The target is a RelE/ParE family toxin from a type II toxin-antitoxin system in an unclassified Sphingomonas. The site spans helices and strands, mixing hydrophobic side chains with many basic ones.

Target sequence: MRKLRLSAVASADLRDIRQHSKTIFGAKVALDYMNGFRSVFGLLRERPLAGTVEEGLGQEVRKFSYRSHAVYYRFEDDVIDVIRILHHAQNARAQIGARQ

Starting antibody Fv: VH: EVQLQQSGPELVQPGASVKISCKTSGYNFTSSRMHWVKQSHGKSLEWIGGIKPKNGKTSYKQSFKDKATLTVDKSSSTAYMELNSLTSEDSAVYYCATDFFDYWGQGTLVTVSA VL: DILLTQSPAILSVSPGERVSFSCRASQSVFFGLHWFQQRINGSPRLLIEYALDLVSGIPSRFSGSGSGTDFTLTINSVESEDIADYYCQQTFSTPTTFGSGTKLEIK

This is the structural model for those sequences.
Amino acid sequence: MRKLRLSAVASADLRDIRQHSKTIFGAKVALDYMNGFRSVFGLLRERPLAGTVEEGLGQEVRKFSYRSHAVYYRFEDDVIDVIRILHHAQNARAQIGARQ
Amino acid sequence: EVQLQQSGPELVQPGASVKISCKTSGYNFTSSRMHWVKQSHGKSLEWIGGIKPKNGKTSYKQSFKDKATLTVDKSSSTAYMELNSLTSEDSAVYYCATDFFDYWGQGTLVTVSA
Amino acid sequence: DILLTQSPAILSVSPGERVSFSCRASQSVFFGLHWFQQRINGSPRLLIEYALDLVSGIPSRFSGSGSGTDFTLTINSVESEDIADYYCQQTFSTPTTFGSGTKLEIK
């Protein structure tokens, strides 16, 4: 399986998602939602090209949707670099472009 | 076969500097970050910092910012760490490790004489 | 910085016994937790990555479990070659940090 790394901002995105889910829906729902992210990351490590190429976000950025969120990542040199994990309502160009 | 070969042990005086090398082979040096880790006798592992060989950009744990300097030589696929102003607290084994800590050098013992 | 607390400091078991190593994080590291073995005079050796995933070439008697803040490394039948120190590491937050270690002794 390929290696996967979260950017510092992507790690913060995950932390915020967990906290929000826990606050709104409780610990059990939050745990289930976060386990789904683990499954998504496992899938991407097995099938790095599973996400769709997102035009306008720069070099080879791919998007993989999971429930209310999308995982934005690059696959280069056999490594998956997770750039951001954004809610579908968020403007990905503003969020990824602003954080170059 | 991925290999990280570190320079040999160092015995140095307080106040001196030392430069440790980590020569790599068997993988793409410029596409993988290199990390440095300290292990004092009887203590755990402590991350010092890392360097991206592609562009030379470094990151350091705050406590090592004024102690360690990380560099690379892309032409020889070699990473370096320089430790300055050595004290007895710097006596340790120092490791280089690849991006995901899946390959490690053999370690370099630095002993700062009392 | 995320503190990783390993317990106990020393485990002493007989060959063939099942042993478990505990690692607790001061805040959630999700699945960004990894386990290392270090034999005497050796370099750290990655055993388990991403909390659960056995690294290629590592014996199947090693397994990882847990997520968030509580993690366990298990050896289901200890062998004499398993005499070593064991460390957890988190890579979820910068700086990456390591636990204090647990020494495994074989009676």

Binder residues are marked VH or VL, and unmarked residues belong to the target. Numbering runs sequentially along each chain. All structures and binding outcomes here were computed, and none was measured.

At the start, VH covered the strand residues K3, R5 and V79, while VL reached from K3, L4 and L6 across the helical surface around L14, R15, R38, F41 and R45. Each trial modified the incumbent, the best design up to that point.

## Trial 1: VL Y50D

The binder was modified through VL Y50D, and its predicted affinity fell sharply. The tyrosine, in CDR-L2, had hydrogen-bonded to the L4 backbone and rested against L4 and R45. Aspartate might seem suited to these basic surroundings, but it probably lacked the ring's reach and surface. The variant could not be placed reliably.

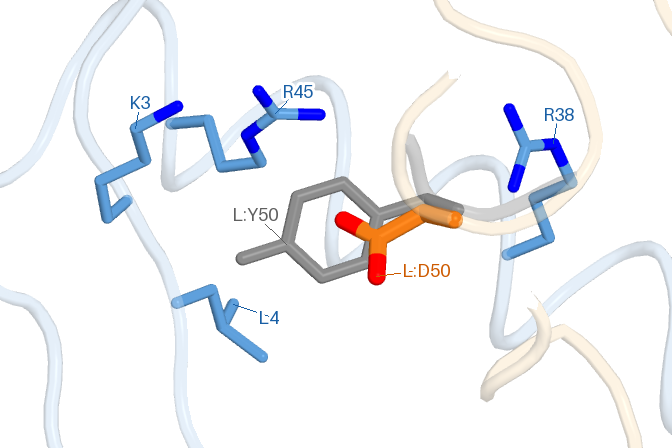
VL Y50D overlaid on the earlier pose near K3, L4, R38 and R45, with the old side chain gray, the new one orange and target residues blue. Throughout, dashed lines are the polar contacts of just the one model drawn; some don't hold up in repeat predictions, and the text doesn't count them.

## Trial 2: VH D99S and VL F30L

On this prediction, VH D99S with VL F30L made binding much weaker. The CDR-H3 aspartate had formed a salt bridge with R5, and the CDR-L1 phenylalanine had covered L14, R15, R18 and M34. Losing either the charge or the ring could have been responsible, and no dependable pose emerged.

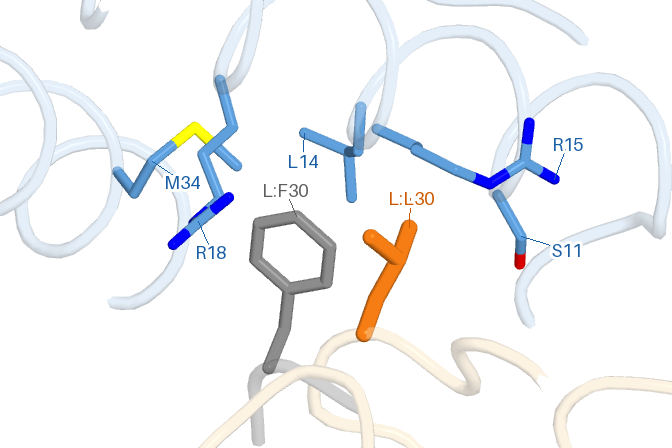
VL F30L beside S11, L14, R15, R18 and M34.

## Trial 3: VL F31M and VL L52T

With VL F31M and VL L52T, modelled affinity appeared lower than the incumbent's. Methionine kept the phenylalanine's contacts with R38 and F41, but threonine only grazed R38, where leucine had packed. VL F30 picked up R38, while VL Q27 lost its hydrogen bond to R15. Neither swap could be blamed individually.

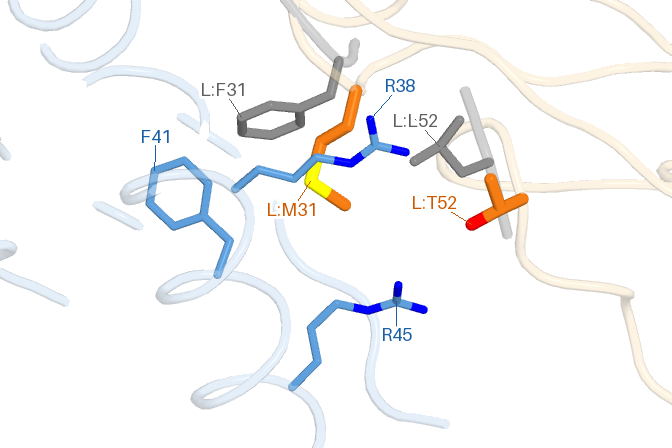
VL F31M and VL L52T near R38, F41 and R45.

## Trial 4: VH R33I and VL E49L

According to the structural model, VH R33I with VL E49L greatly decreased binding, leaving the pose uncertain. The arginine had touched the like-charged R5, so removing it could have eased repulsion. However, the framework glutamate had formed salt bridges with K3 and R45, and their loss plausibly outweighed any relief.

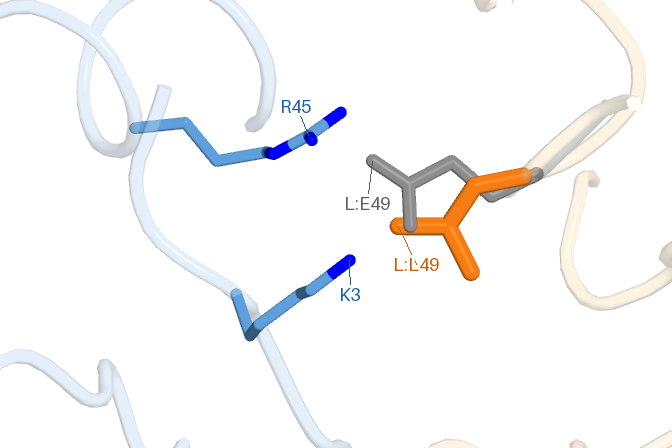
VL E49L overlaid on the earlier pose, with K3 and R45.

## Trial 5: VL L52H

VL L52H was the only swap, and computed affinity dropped steeply. Histidine kept leucine's packing against R38 and added a hydrogen bond to it, so the contacts did not explain the loss.

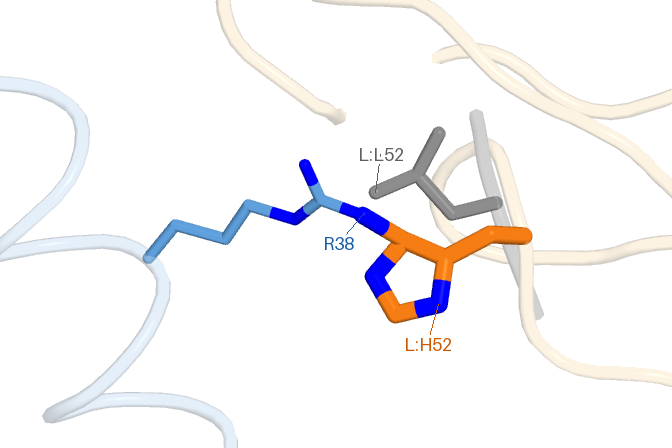
VL L52H next to R38.

## Trial 6: VL L52T and VL T91D

Together, VL L52T and VL T91D were predicted to make binding stronger, and this variant replaced the starting design as the incumbent. This time the new threonine hydrogen-bonded to R38. VL position 91 had no consistent target contact before or after, while VH K54 gained salt bridges with E76 and D77. A small shift in docking might have helped, but the credit belonged to the pair.

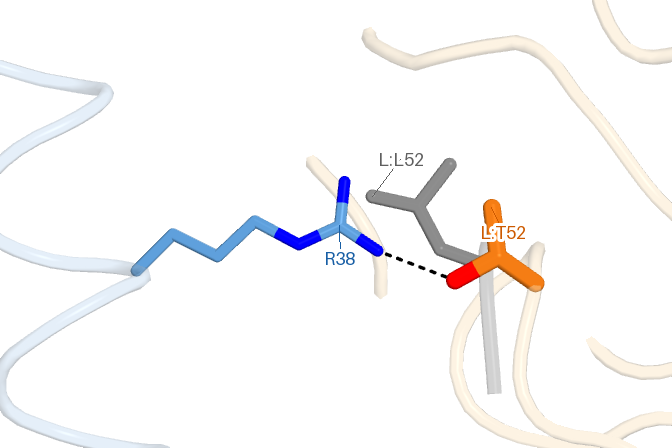
VL L52T next to R38.

## Trial 7: VL F31I

The VL F31I variant's predicted affinity seemed about the same as the incumbent's, and the swap was not kept. Isoleucine held R38 but lost F41. Neighbouring VL F30 gave up R18 and picked up F37, R38 and F41, which may have compensated. VL Y50 also lost a backbone hydrogen bond to R38.

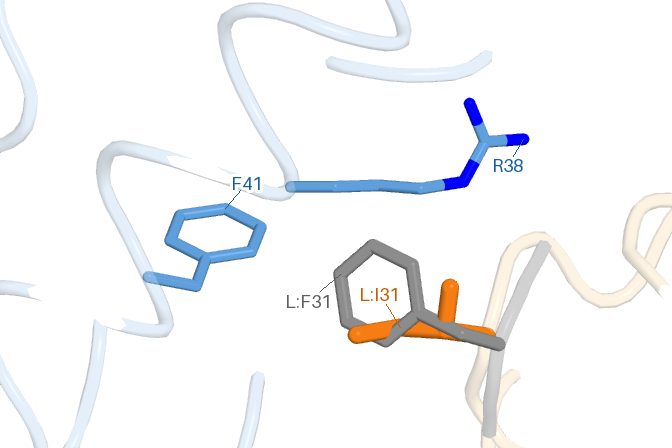
VL F31I with R38 and F41.

## Trial 8: VH F100E and VL F30Y

In the model, VH F100E with VL F30Y decreased binding severely and gave no trustworthy pose. VH F100 had lain across K3, R5 and V79, and VL F30 against L14, R18 and M34. Glutamate offered complementary charge at the cost of a ring, while tyrosine brought a hydroxyl to a partly hydrophobic patch. Either could have disrupted packing.

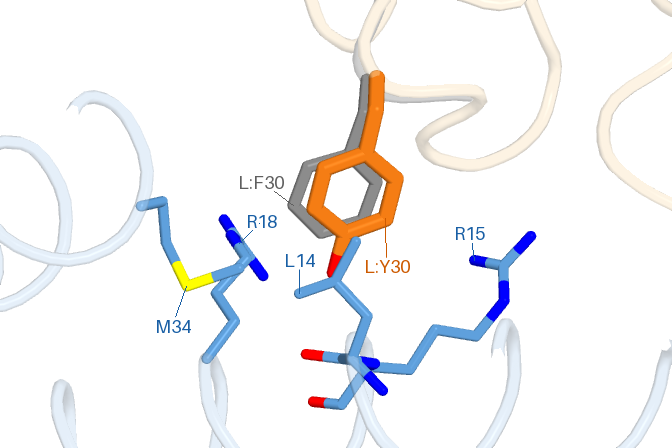
VL F30Y overlaid on the earlier pose near L14, R15, R18 and M34.

## Trial 9: VL F92K

When the binder was altered through VL F92K, its expected affinity fell a long way. This CDR-L3 phenylalanine had nestled among L6, S11, L14 and R15, with its backbone hydrogen-bonded to S11. Lysine probably sacrificed hydrophobic packing and brought positive charge near R15, although its pose was too uncertain to confirm that.

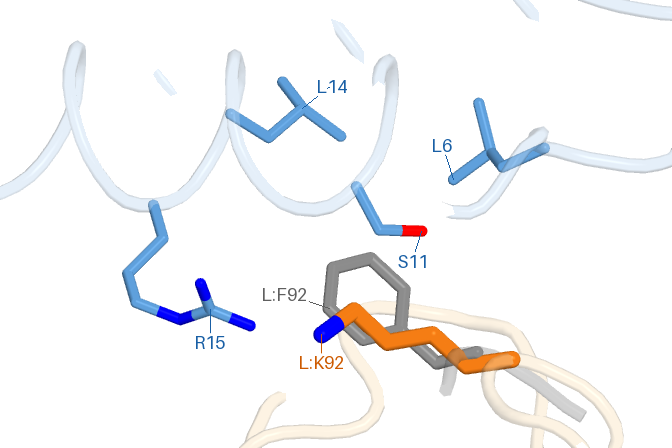
VL F92K with L6, S11, L14 and R15.

## Trial 10: VH K57E and VL F31W

On this prediction, VH K57E with VL F31W strengthened binding, and both were carried forward. Tryptophan retained R38 and F41 and also reached F37, suggesting that a broader ring suited this aromatic patch. VH position 57 made no lasting contact in either form, but its charge reversal might have helped near a basic site.

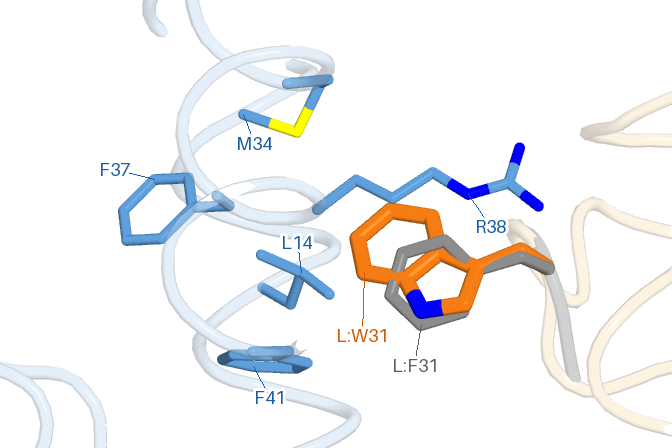
VL F31W among L14, M34, F37, R38 and F41.

## Trial 11: VL Y50A

The VL Y50A variant's computed affinity was far below the incumbent's. Alanine preserved the backbone hydrogen bond to R38 but lost both the bond to the L4 backbone and the packing against R45. As with aspartate in trial 1, a short side chain apparently could not cover for tyrosine.

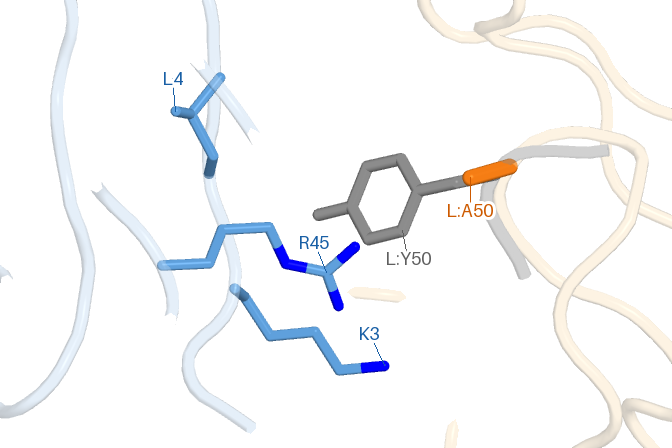
VL Y50A near K3, L4 and R45.

## Trial 12: VL G32F

According to the structural model, VL G32F increased binding, making this the new incumbent. Glycine had made no stable target contact, whereas phenylalanine settled against L4, L6 and F41. Filling that hydrophobic space seemingly outweighed the loss of the VL S28 backbone hydrogen bond to R15.

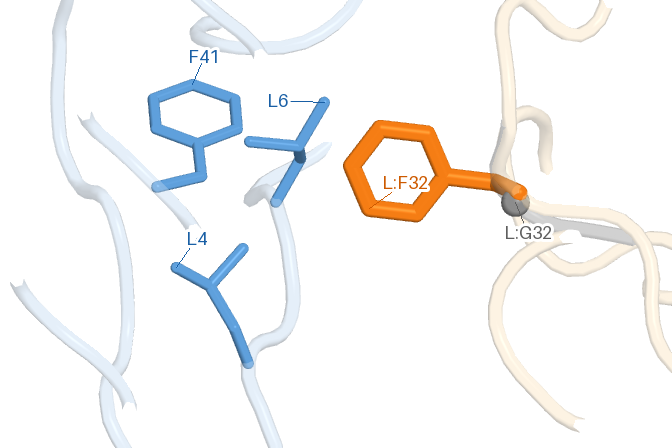
VL G32F with L4, L6 and F41.

## Trial 13: VH S31N and VL F32P

The binder took VH S31N and VL F32P, and its predicted affinity plunged. Asparagine touched D77 as serine had, but proline kept only L6, losing L4 and F41. VH K54 lost its salt bridges and VL W31 lost F37. New contacts, including VL W31 with L4 and VL F92 with L14, did not make up the difference. The missing ring was the likelier cause, though it was not tested alone.

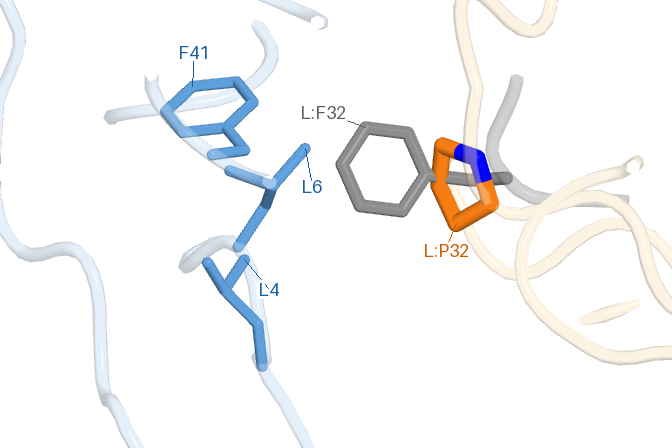
VL F32P with L4, L6 and F41.

## Trial 14: VH D102N

VH D102N was predicted to make little difference to binding, so the incumbent stayed. The salt bridge with K3 became a hydrogen bond. A neutral polar partner seemed sufficient, perhaps because VL E49 also paired with K3.

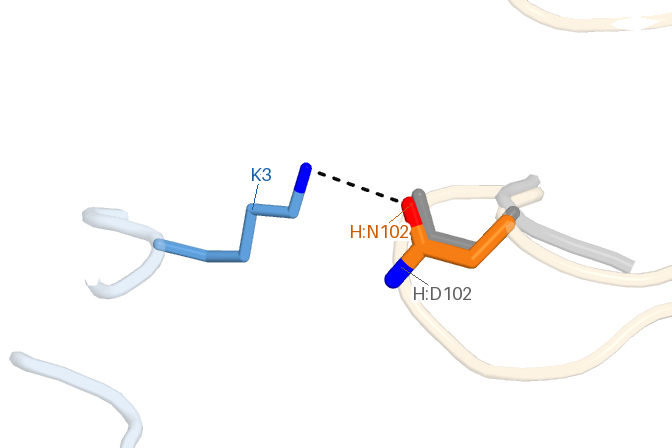
VH D102N next to K3.

## Trial 15: VL F32I and VL Y50K

With VL F32I and VL Y50K, modelled affinity looked much lower than the incumbent's. Isoleucine reached L6 but neither L4 nor F41. Lysine preserved the hydrogen bonds to L4 and R38 but lost the packing on R45, while VL F92 gained contact with R15. Hydrogen bonds alone apparently could not offset the loss of both rings.

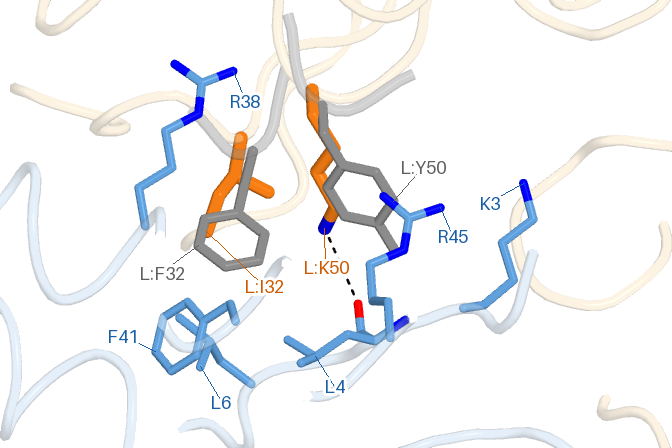
VL Y50K and VL F32I among K3, L4, L6, R38, F41 and R45.

## The resulting design and its interface

The best design came from trial 12, with predicted binding far stronger than at the start. It carried VH K57E, VL F31W, VL G32F, VL L52T and VL T91D.

Final sequence: VH: EVQLQQSGPELVQPGASVKISCKTSGYNFTSSRMHWVKQSHGKSLEWIGGIKPKNGETSYKQSFKDKATLTVDKSSSTAYMELNSLTSEDSAVYYCATDFFDYWGQGTLVTVSA VL: DILLTQSPAILSVSPGERVSFSCRASQSVFWFLHWFQQRINGSPRLLIEYATDLVSGIPSRFSGSGSGTDFTLTINSVESEDIADYYCQQDFSTPTTFGSGTKLEIK

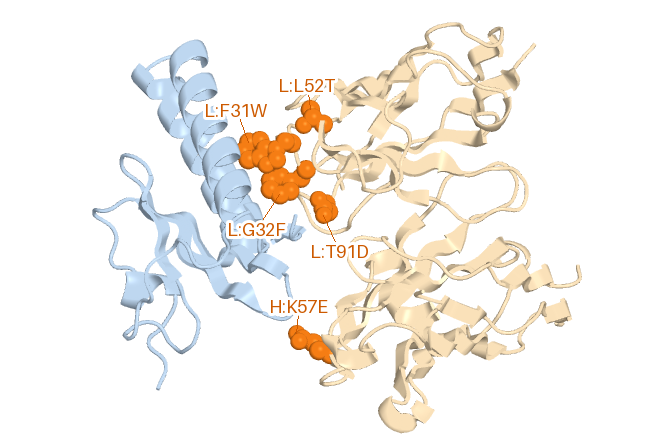
The whole final complex, with the target pale blue, the binder pale orange and side chains that differ from the start as orange spheres.

The predictions favored an aromatic core. Single swaps gave the clearest support for phenylalanine at VL 32 against L4, L6 and F41, tyrosine at VL 50 between the L4 backbone and R45, and phenylalanine at VL 92 by L6 and S11. Evidence for VL F30, VL W31 and VH F100 came only from paired swaps, and VL 31 also tolerated isoleucine.

Around that core, the favored design matched charges: VL E49 with K3 and R45, VL D53 with R45, VH D99 with R5, and VH K54 with E76 and D77. VL T52 hydrogen-bonded to R38, and VH 102 accepted either aspartate or asparagine.

The predictions argued against histidine at VL 52, against removing the acids at VL 49 or VH 99 (each tried only in a pair), and above all against trading core rings for small or charged side chains, even acidic ones facing this basic surface.